# Binding a universal stress protein from Rubrobacter tropicus

The target is a universal stress protein from the bacterium *Rubrobacter tropicus*. Its site combines an exposed strand edge, a neighboring helix and nearby loops. Our minibinder sets its own first strand along that edge and lays a helix beside it. All structures and effects on binding here are computed estimates, untested by experiment.

Target sequence: MAVSPGRVLLAAGGSRESDAAPLVAMTLAASTDSALHVVHVGRGHPPWFERHEGLVEWLRQEAQGCLDQQVAKIEDAGGIVARTHLRMSGRPADAILEVSEEIGAGFIVLGGRRRGKLRRALTGGVSDRVVRNARCPVLIVRGARNGRR

Starting binder: MTERKKRDQEMGELLIDWLLENRDKEIFKDKKVTVYFLYYDEKEGEYRLASIEFDMGNPLMIKFRIER

The predicted pose of the binder on its target:
């Protein structure tokens, strides 16, 4: 029980089957006897969406599905997720940092994303902001661009 | 304050050691992994943000940098 020395926070924005960040985070947490937390930040919405509860709920359900998929990937690999966090925000880096502070995370793990447009990271701004403002080390896991030789 | 920064550096070092010990695991095949952590810069007399990038291949390639 006496978990700690730490908690590992995985921030996942979406999944590709080749994204290694969830597996790296679960392996790190197991190796350090740390509790694994997973956060997903779904898209924020403009205020007028609130007049249409179906749209707000659709966005939330989409984000929850992404979180569930990440948790399933971890559990299918034999990992244990201690707690999940869903946030809906237009400021993903701030939401990640807030969860990190709430749980006292000892490590933050971020995945790199290549979202069809050859982006190298989730978005450079989000990871840069998390890295510069985190109160613990940040691990970023990226795949090779061309994948092979 | 300073104690927190010292702990951050210590945790960063632990993470770096963990990566070195586990670099051959399948989860790292064809991955680049970067650790960002606080580093005491003796020349400047202060903690600064640093990074170590591991290009997980054979041979393992490492780049250390003090961030701006």
């Amino acid at each position: 029980m006496a978990v700690s020395p730490g908690r590992v926070l995985l921030a996942a924005g979406g999944s590709r089957e080749s994204d290694a960040a969830p597996l790296v985070a679960m392996t790190l947490a197991a190796s350090t006897d740390s509790a694994l937390h997973v956060v997903h930040v779904g898209r924020g919405h403009p205020p007028w969406f609130e007049r249409h509860e179906g749209l707000v709920e659709w966005l939330r359900q989409e984000a929850q599905g992404c979180l569930d998929q990440q948790v399933a990937k971890i559990e299918d690999a034999g990992g244990i997720v201690a707690r999940t966090h869903l946030r809906m925000s237009g400021r993903p880096a701030d939401a990640i940092l807030e969860v990190s502070e709430e749980i006292g995370a000892g490590f933050i793990v971020l995945g790199g994303r290549r979202r069809g447009k050859l982006r190298r990271a989730l978005t450079g701004g989000v990871s840069d902001r998390v890295v510069r403002n985190a109160r613990c080390p940040v691990l970023i896991v990226r795949g090779a661009r061309n994948g092979r030789r | 304050m300073t104690e927190r920064k010292k702990r951050d550096q210590e945790m960063g070092e632990l993470l770096i050691d963990w990566l070195l010990e586990n670099r051959d695991k399948e989860i790292f095949k064809d991955k680049k992994v970067t650790v960002y952590f606080l580093y005491y810069d003796e020349k400047e007399g202060e903690y600064r943000l640093a990074s170590i990038e591991f290009d997980m291949g054979n041979p393992l390639m490492i780049k250390f940098r003090i961030e701006r």

Every change is made in the binder. Each step is compared with the parent sequence, the best design so far.

## The helix and the paired strand

Are leucine in place of Met11 and glutamine in place of Leu14 predicted to be good or bad for binding? Neither. Leu11 keeps methionine's contacts with the target's Phe107 and Pro137 and adds Val3, Pro5 and Gly106. Gln14 leaves Phe107 to hydrogen-bond with the backbone of the target's Val3. The new contacts bring no net gain, so the parent stays.

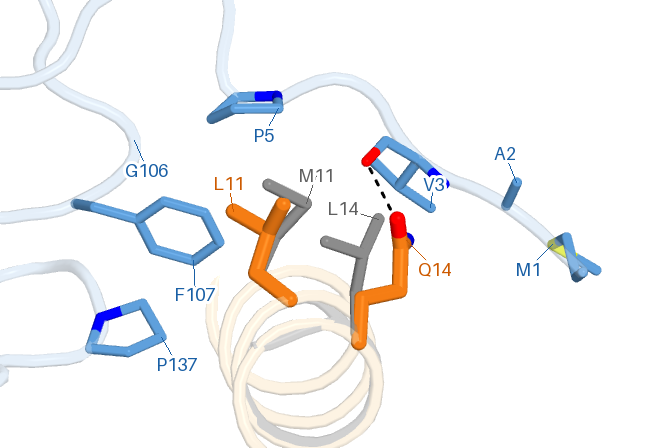
Leu11 and Gln14 near the target's Val3, Phe107 and Pro137, with old side chains gray, new ones orange and target residues blue. Only one of the repeated predictions is pictured each time, with dashes for its possible hydrogen bonds; only those that persist from model to model count as bonds in the text.

With tryptophan in place of Lys32 and leucine in place of Thr34, where does the modeled variant land relative to the parent? On par, and it is set aside. Both positions keep their backbone hydrogen bonds, to the target's Arg142 and Ile140 respectively, and Leu34 also leans against Ile140. Backbone pairing probably explains why such different side chains are tolerated.

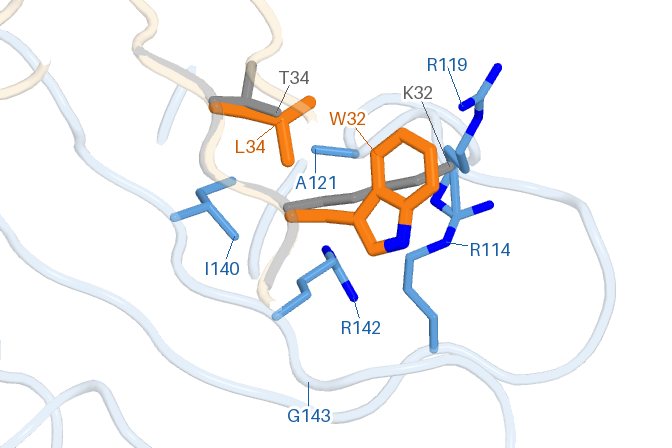
Trp32 and Leu34 beside the target's Ile140, Arg142 and Gly143.

## The sheet around the target's Val131

Are glutamate in place of Asp8 and arginine in place of Tyr36 bad news for predicted binding? Yes, it suffers badly. Glu8 trades the target's Cys136 and Pro137 for Arg135. Arg36 keeps its backbone bond to the target's Val138 but loses Ile140, while the binder's Phe37, Leu49 and Arg68 also lose contacts. A charge may suit this nonpolar patch poorly, though either change could be responsible.

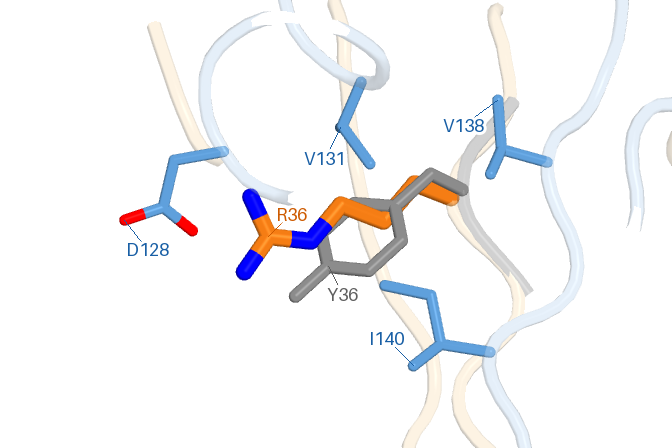
Arg36 among the target's Asp128, Val131, Val138 and Ile140.

Do glutamine in place of Phe37, alanine in place of Leu49 and tyrosine in place of Arg68 raise, lower or preserve expected binding? They lower it sharply. The original residues meet the target's Pro137, Val131 and Arg132, respectively. The variant cannot be placed reliably, so stripping away two hydrophobic side chains is only a plausible cause.

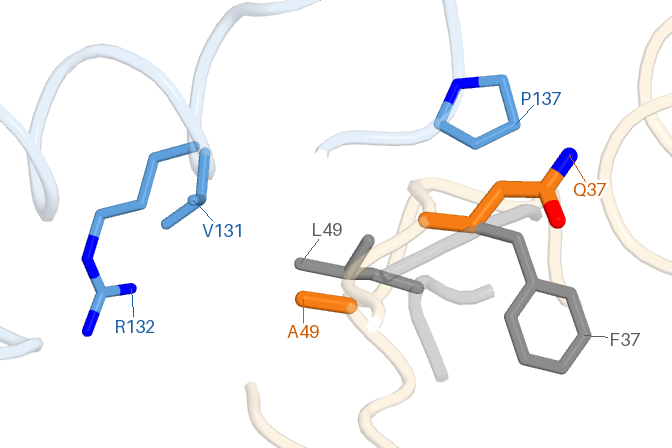
Gln37 and Ala49 with the target's Val131, Arg132 and Pro137.

Are tyrosine in place of Lys32 and leucine in place of Tyr36 predicted to improve on the parent? No, they set it back. Tyr32 adds a contact with the target's Leu118, and Leu36 reaches Leu122 while keeping Val131 and Ile140. The binder's Arg68 loses its hydrogen bond, but otherwise the contacts do little to explain the decline.

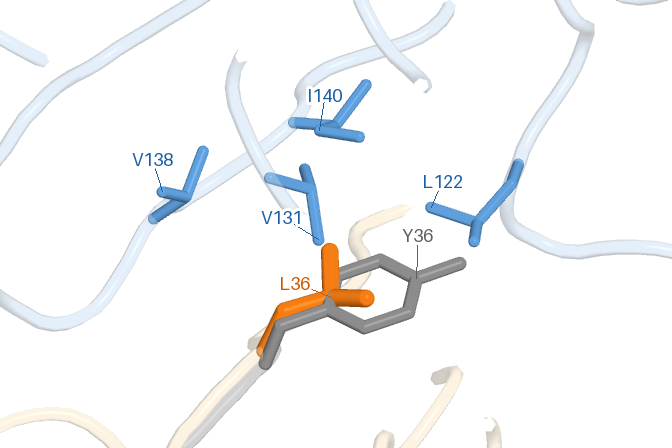
Leu36 against the target's Leu122, Val131, Val138 and Ile140.

With glutamate in place of Gly12, histidine in place of Leu49 and isoleucine in place of Glu53, is binding expected to be tighter? No, far weaker. Position 12 still only grazes the target, and position 53 has no lasting contact either way. His49 shifts from the target's Val131 to Arg132, and the binder's Arg4 and Asp8 lose their contacts with the loop from Arg135 to Pro137. That end of the helix may have been dislodged.

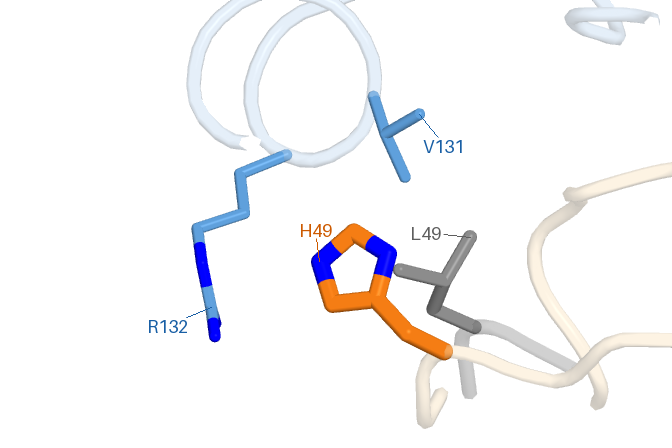
His49 near the target's Val131 and Arg132.

## The helix face and its neighbors

Are serine in place of Arg4, isoleucine in place of Leu14 and arginine in place of Leu15 good or bad for modeled binding? Very bad, and no dependable arrangement of the complex emerges. In the parent, Arg4 lies by the target's Arg135, Leu14 touches Phe107, and Leu15 nestles among Leu28, Phe107 and Leu139. Burying a charge in that oily cluster is a likely cost, though it is not tested alone.

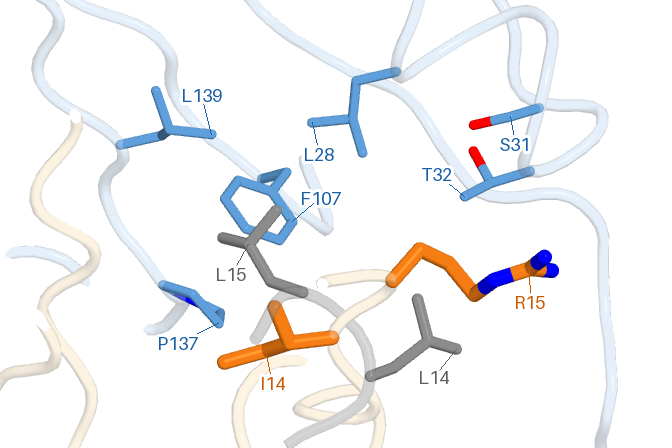
Ile14 and Arg15 with the target's Leu28, Phe107 and Leu139.

Where do valine in place of Leu14, leucine in place of Phe37 and isoleucine in place of Leu49 put predicted binding? Far below the parent's. Val14 only brushes the target's Phe107, Leu37 loses Pro137, and Ile49 moves from Val131 to Arg132. The binder's Arg4 and Asp8 again lose their loop contacts. All three replacements are hydrophobic, which suggests that size and shape matter too.

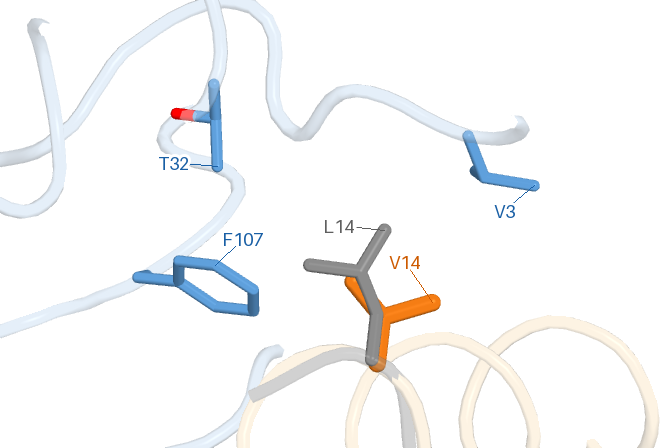
Val14 near the target's Val3, Thr32 and Phe107.

Are isoleucine in place of Lys32 and asparagine in place of Arg68 bad news for expected binding? No, the news is neutral, and the parent stays. Ile32 keeps its backbone pairing and now rests against the target's Arg142 and Ala144. Asn68 preserves the backbone hydrogen bond to the target's Arg132, which seems not to need arginine's side chain.

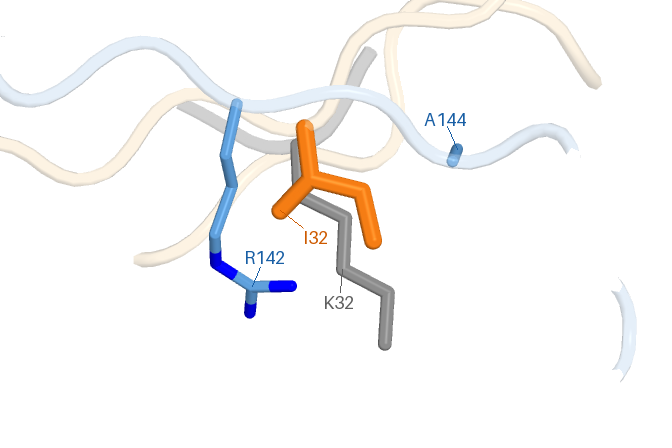
Ile32 beside the target's Arg142 and Ala144.

Do serine in place of Asp8, valine in place of Leu15 and tryptophan in place of Tyr36 raise, lower or preserve predicted binding? They preserve it, without displacing the parent. Ser8 keeps the target's Pro137 but loses Cys136, and Val15 keeps Leu28 and Phe107 but loses Leu139. Trp36 covers Val131 and Ile140 as tyrosine does. With both arginine and leucine at 36 appearing in weaker variants, an aromatic ring may fit best.

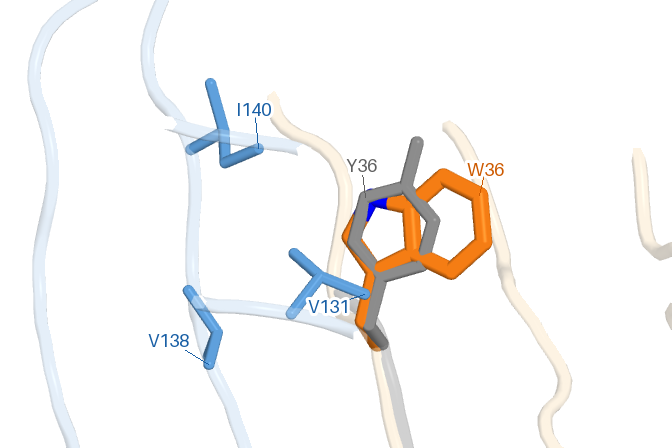
Trp36 over the target's Val131, Val138 and Ile140.

Would lysine in place of Leu19, serine in place of Ile27 and leucine in place of Val35 be a predicted improvement? No, a long stride backward, with no trustworthy placement on the target. In the parent, Leu19 and Val35 just skim the target's Leu139, while Ile27 lies against Leu23, Val24 and Thr27. Losing that nonpolar cover could hurt, as could disturbing the binder's own core.

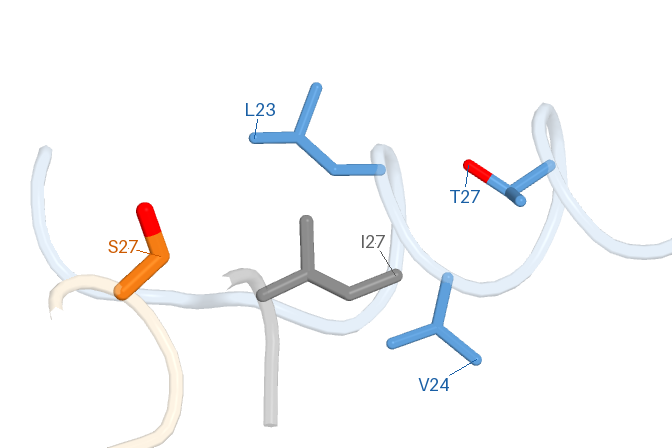
Ser27, overlaid on the parent's pose, by the target's Leu23, Val24 and Thr27.

## The two ends of the paired strand

Does a variant with serine in place of Lys31, leucine in place of Tyr36 and tryptophan in place of Leu49 bind more tightly in the model? No, less tightly. Ser31 loses the target's Ala20, and Leu36 loses Ile140. Trp49 leaves Val131 for the target's Arg135, Cys136 and Pro137, just where the binder's Arg4 and Asp8 lose contact. Its bulky ring may be crowding out the helix.

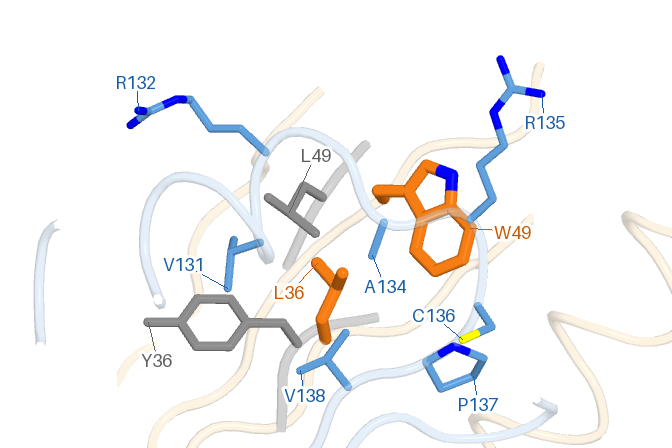
Leu36 and Trp49 near the target's Val131, Arg135, Pro137 and Val138.

Are glutamine in place of Leu14, leucine in place of Lys31 and isoleucine in place of Lys32 good or bad for predicted binding? Good, and this variant becomes the parent sequence. Gln14 exchanges the target's Phe107 for its N-terminus, hydrogen-bonding to the backbone of Ala2 and Val3. Leu31 offers an uncharged side chain to the target's Ala20, and Ile32 adds contacts with Arg142 and Ala144. Gln14 and Ile32 each appeared earlier in neutral variants, so the gain may come from Leu31 or from the combination.

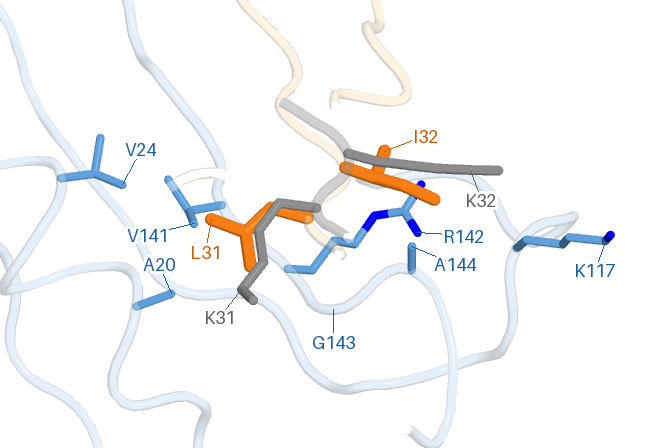
Leu31 and Ile32 with the target's Ala20, Arg142 and Ala144.

With methionine in place of Leu15, alanine in place of Leu31 and arginine in place of Glu53, where does modeled binding land? Below the new parent's. Met15 loses the target's Leu28, and Ala31 no longer reaches Ala20. In this parent, Glu53 forms a salt bridge with the target's Arg142, whereas Arg53 brings two positive charges together. Any of the three could contribute.

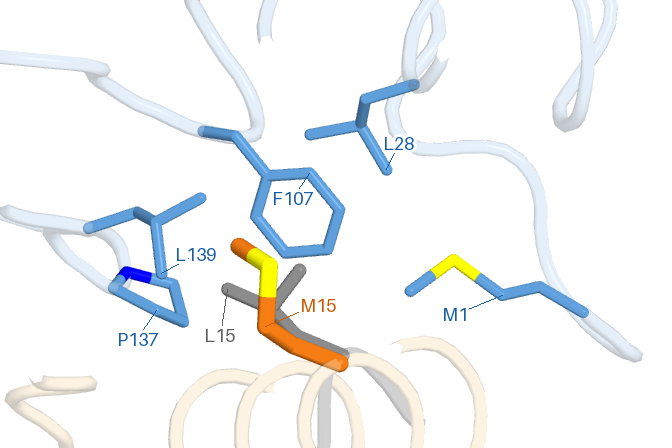
Met15 among the target's Leu28, Phe107 and Leu139.

## The helix over the target's Pro137 loop

Are glutamate in place of Arg4 and asparagine in place of Asp8 bad news for predicted binding? No, good news: it rises, and both changes enter the parent sequence. Arg4 faces a like charge in the target's Arg135, whereas Glu4 forms a salt bridge with it. Asn8 keeps aspartate's contacts with the target's Cys136 and Pro137. Turning repulsion into attraction is the likeliest explanation, although the two changes are never separated.

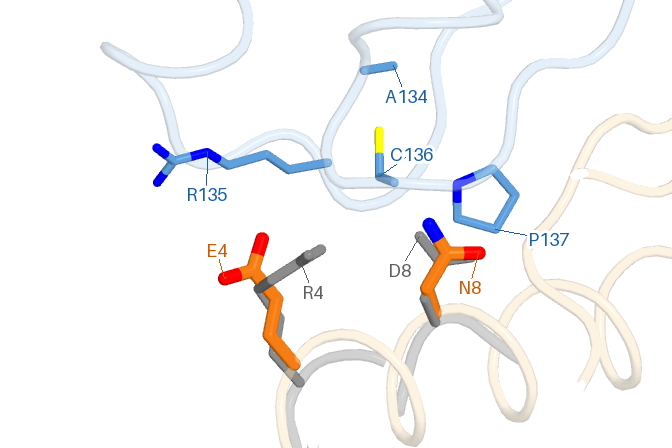
Glu4 and Asn8 beside the target's Arg135, Cys136 and Pro137.

Do valine in place of Met11, glutamine in place of Glu26 and aspartate in place of Glu67 raise, lower or preserve expected binding? They lower it greatly, and are dropped. Met11 spans the target's Val3, Pro5, Phe107 and Pro137, but Val11 reaches only Pro137. Position 26 stays clear of the target, and Asp67 gains a salt bridge with the target's Arg132. Since leucine was tolerated at 11, valine may simply be too short.

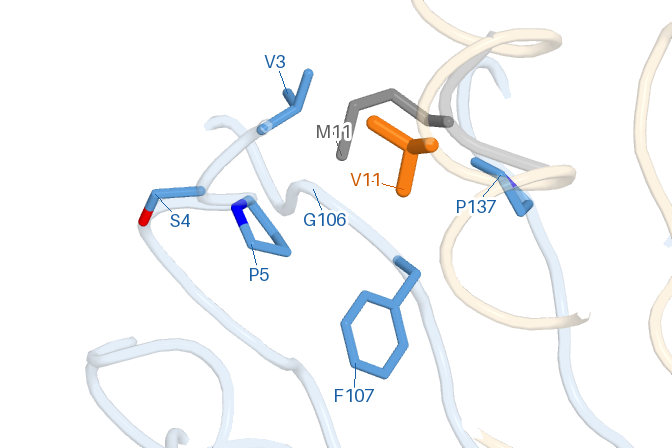
Val11 with the target's Val3, Pro5, Phe107 and Pro137.

## What the target asks of a binder

The best design overall carries Glu4, Asn8, Gln14, Leu31 and Ile32. It is predicted to bind better than the starting binder, through a confidently modeled interface.

Final binder: MTEEKKRNQEMGEQLIDWLLENRDKEIFKDLIVTVYFLYYDEKEGEYRLASIEFDMGNPLMIKFRIER

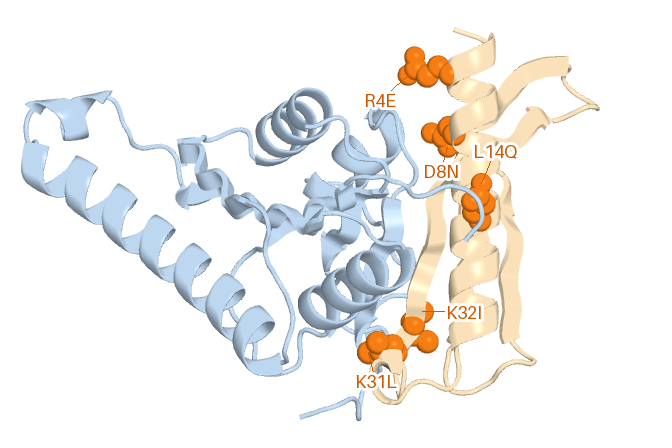
The final complex, with the target pale blue, the binder pale orange and side chains that differ from the start as orange spheres.

The predictions favor a strand whose backbone, at binder positions 30, 32, 34 and 36, pairs with the target from Ala144 back to Val138. Side chains at 32 and 34 can vary. Around this strand they favor nonpolar cover: methionine or leucine at 11, leucine or perhaps valine at 15, Trp18 and Ile27 against the target's helix, Leu31 by its Ala20, an aromatic ring at 36, Phe37 on its Pro137 and Leu49 on its Val131.

At the rim, they favor glutamates at binder positions 4 and 53, facing the target's Arg135 and Arg142, with Asn8 on its loop and Gln14 bonded to its N-terminal backbone. They argue against charges at 15 or 36, small side chains at 11, 27 or 31, and replacing Phe37 or Leu49. Because every step combines changes, each of these preferences is an inference.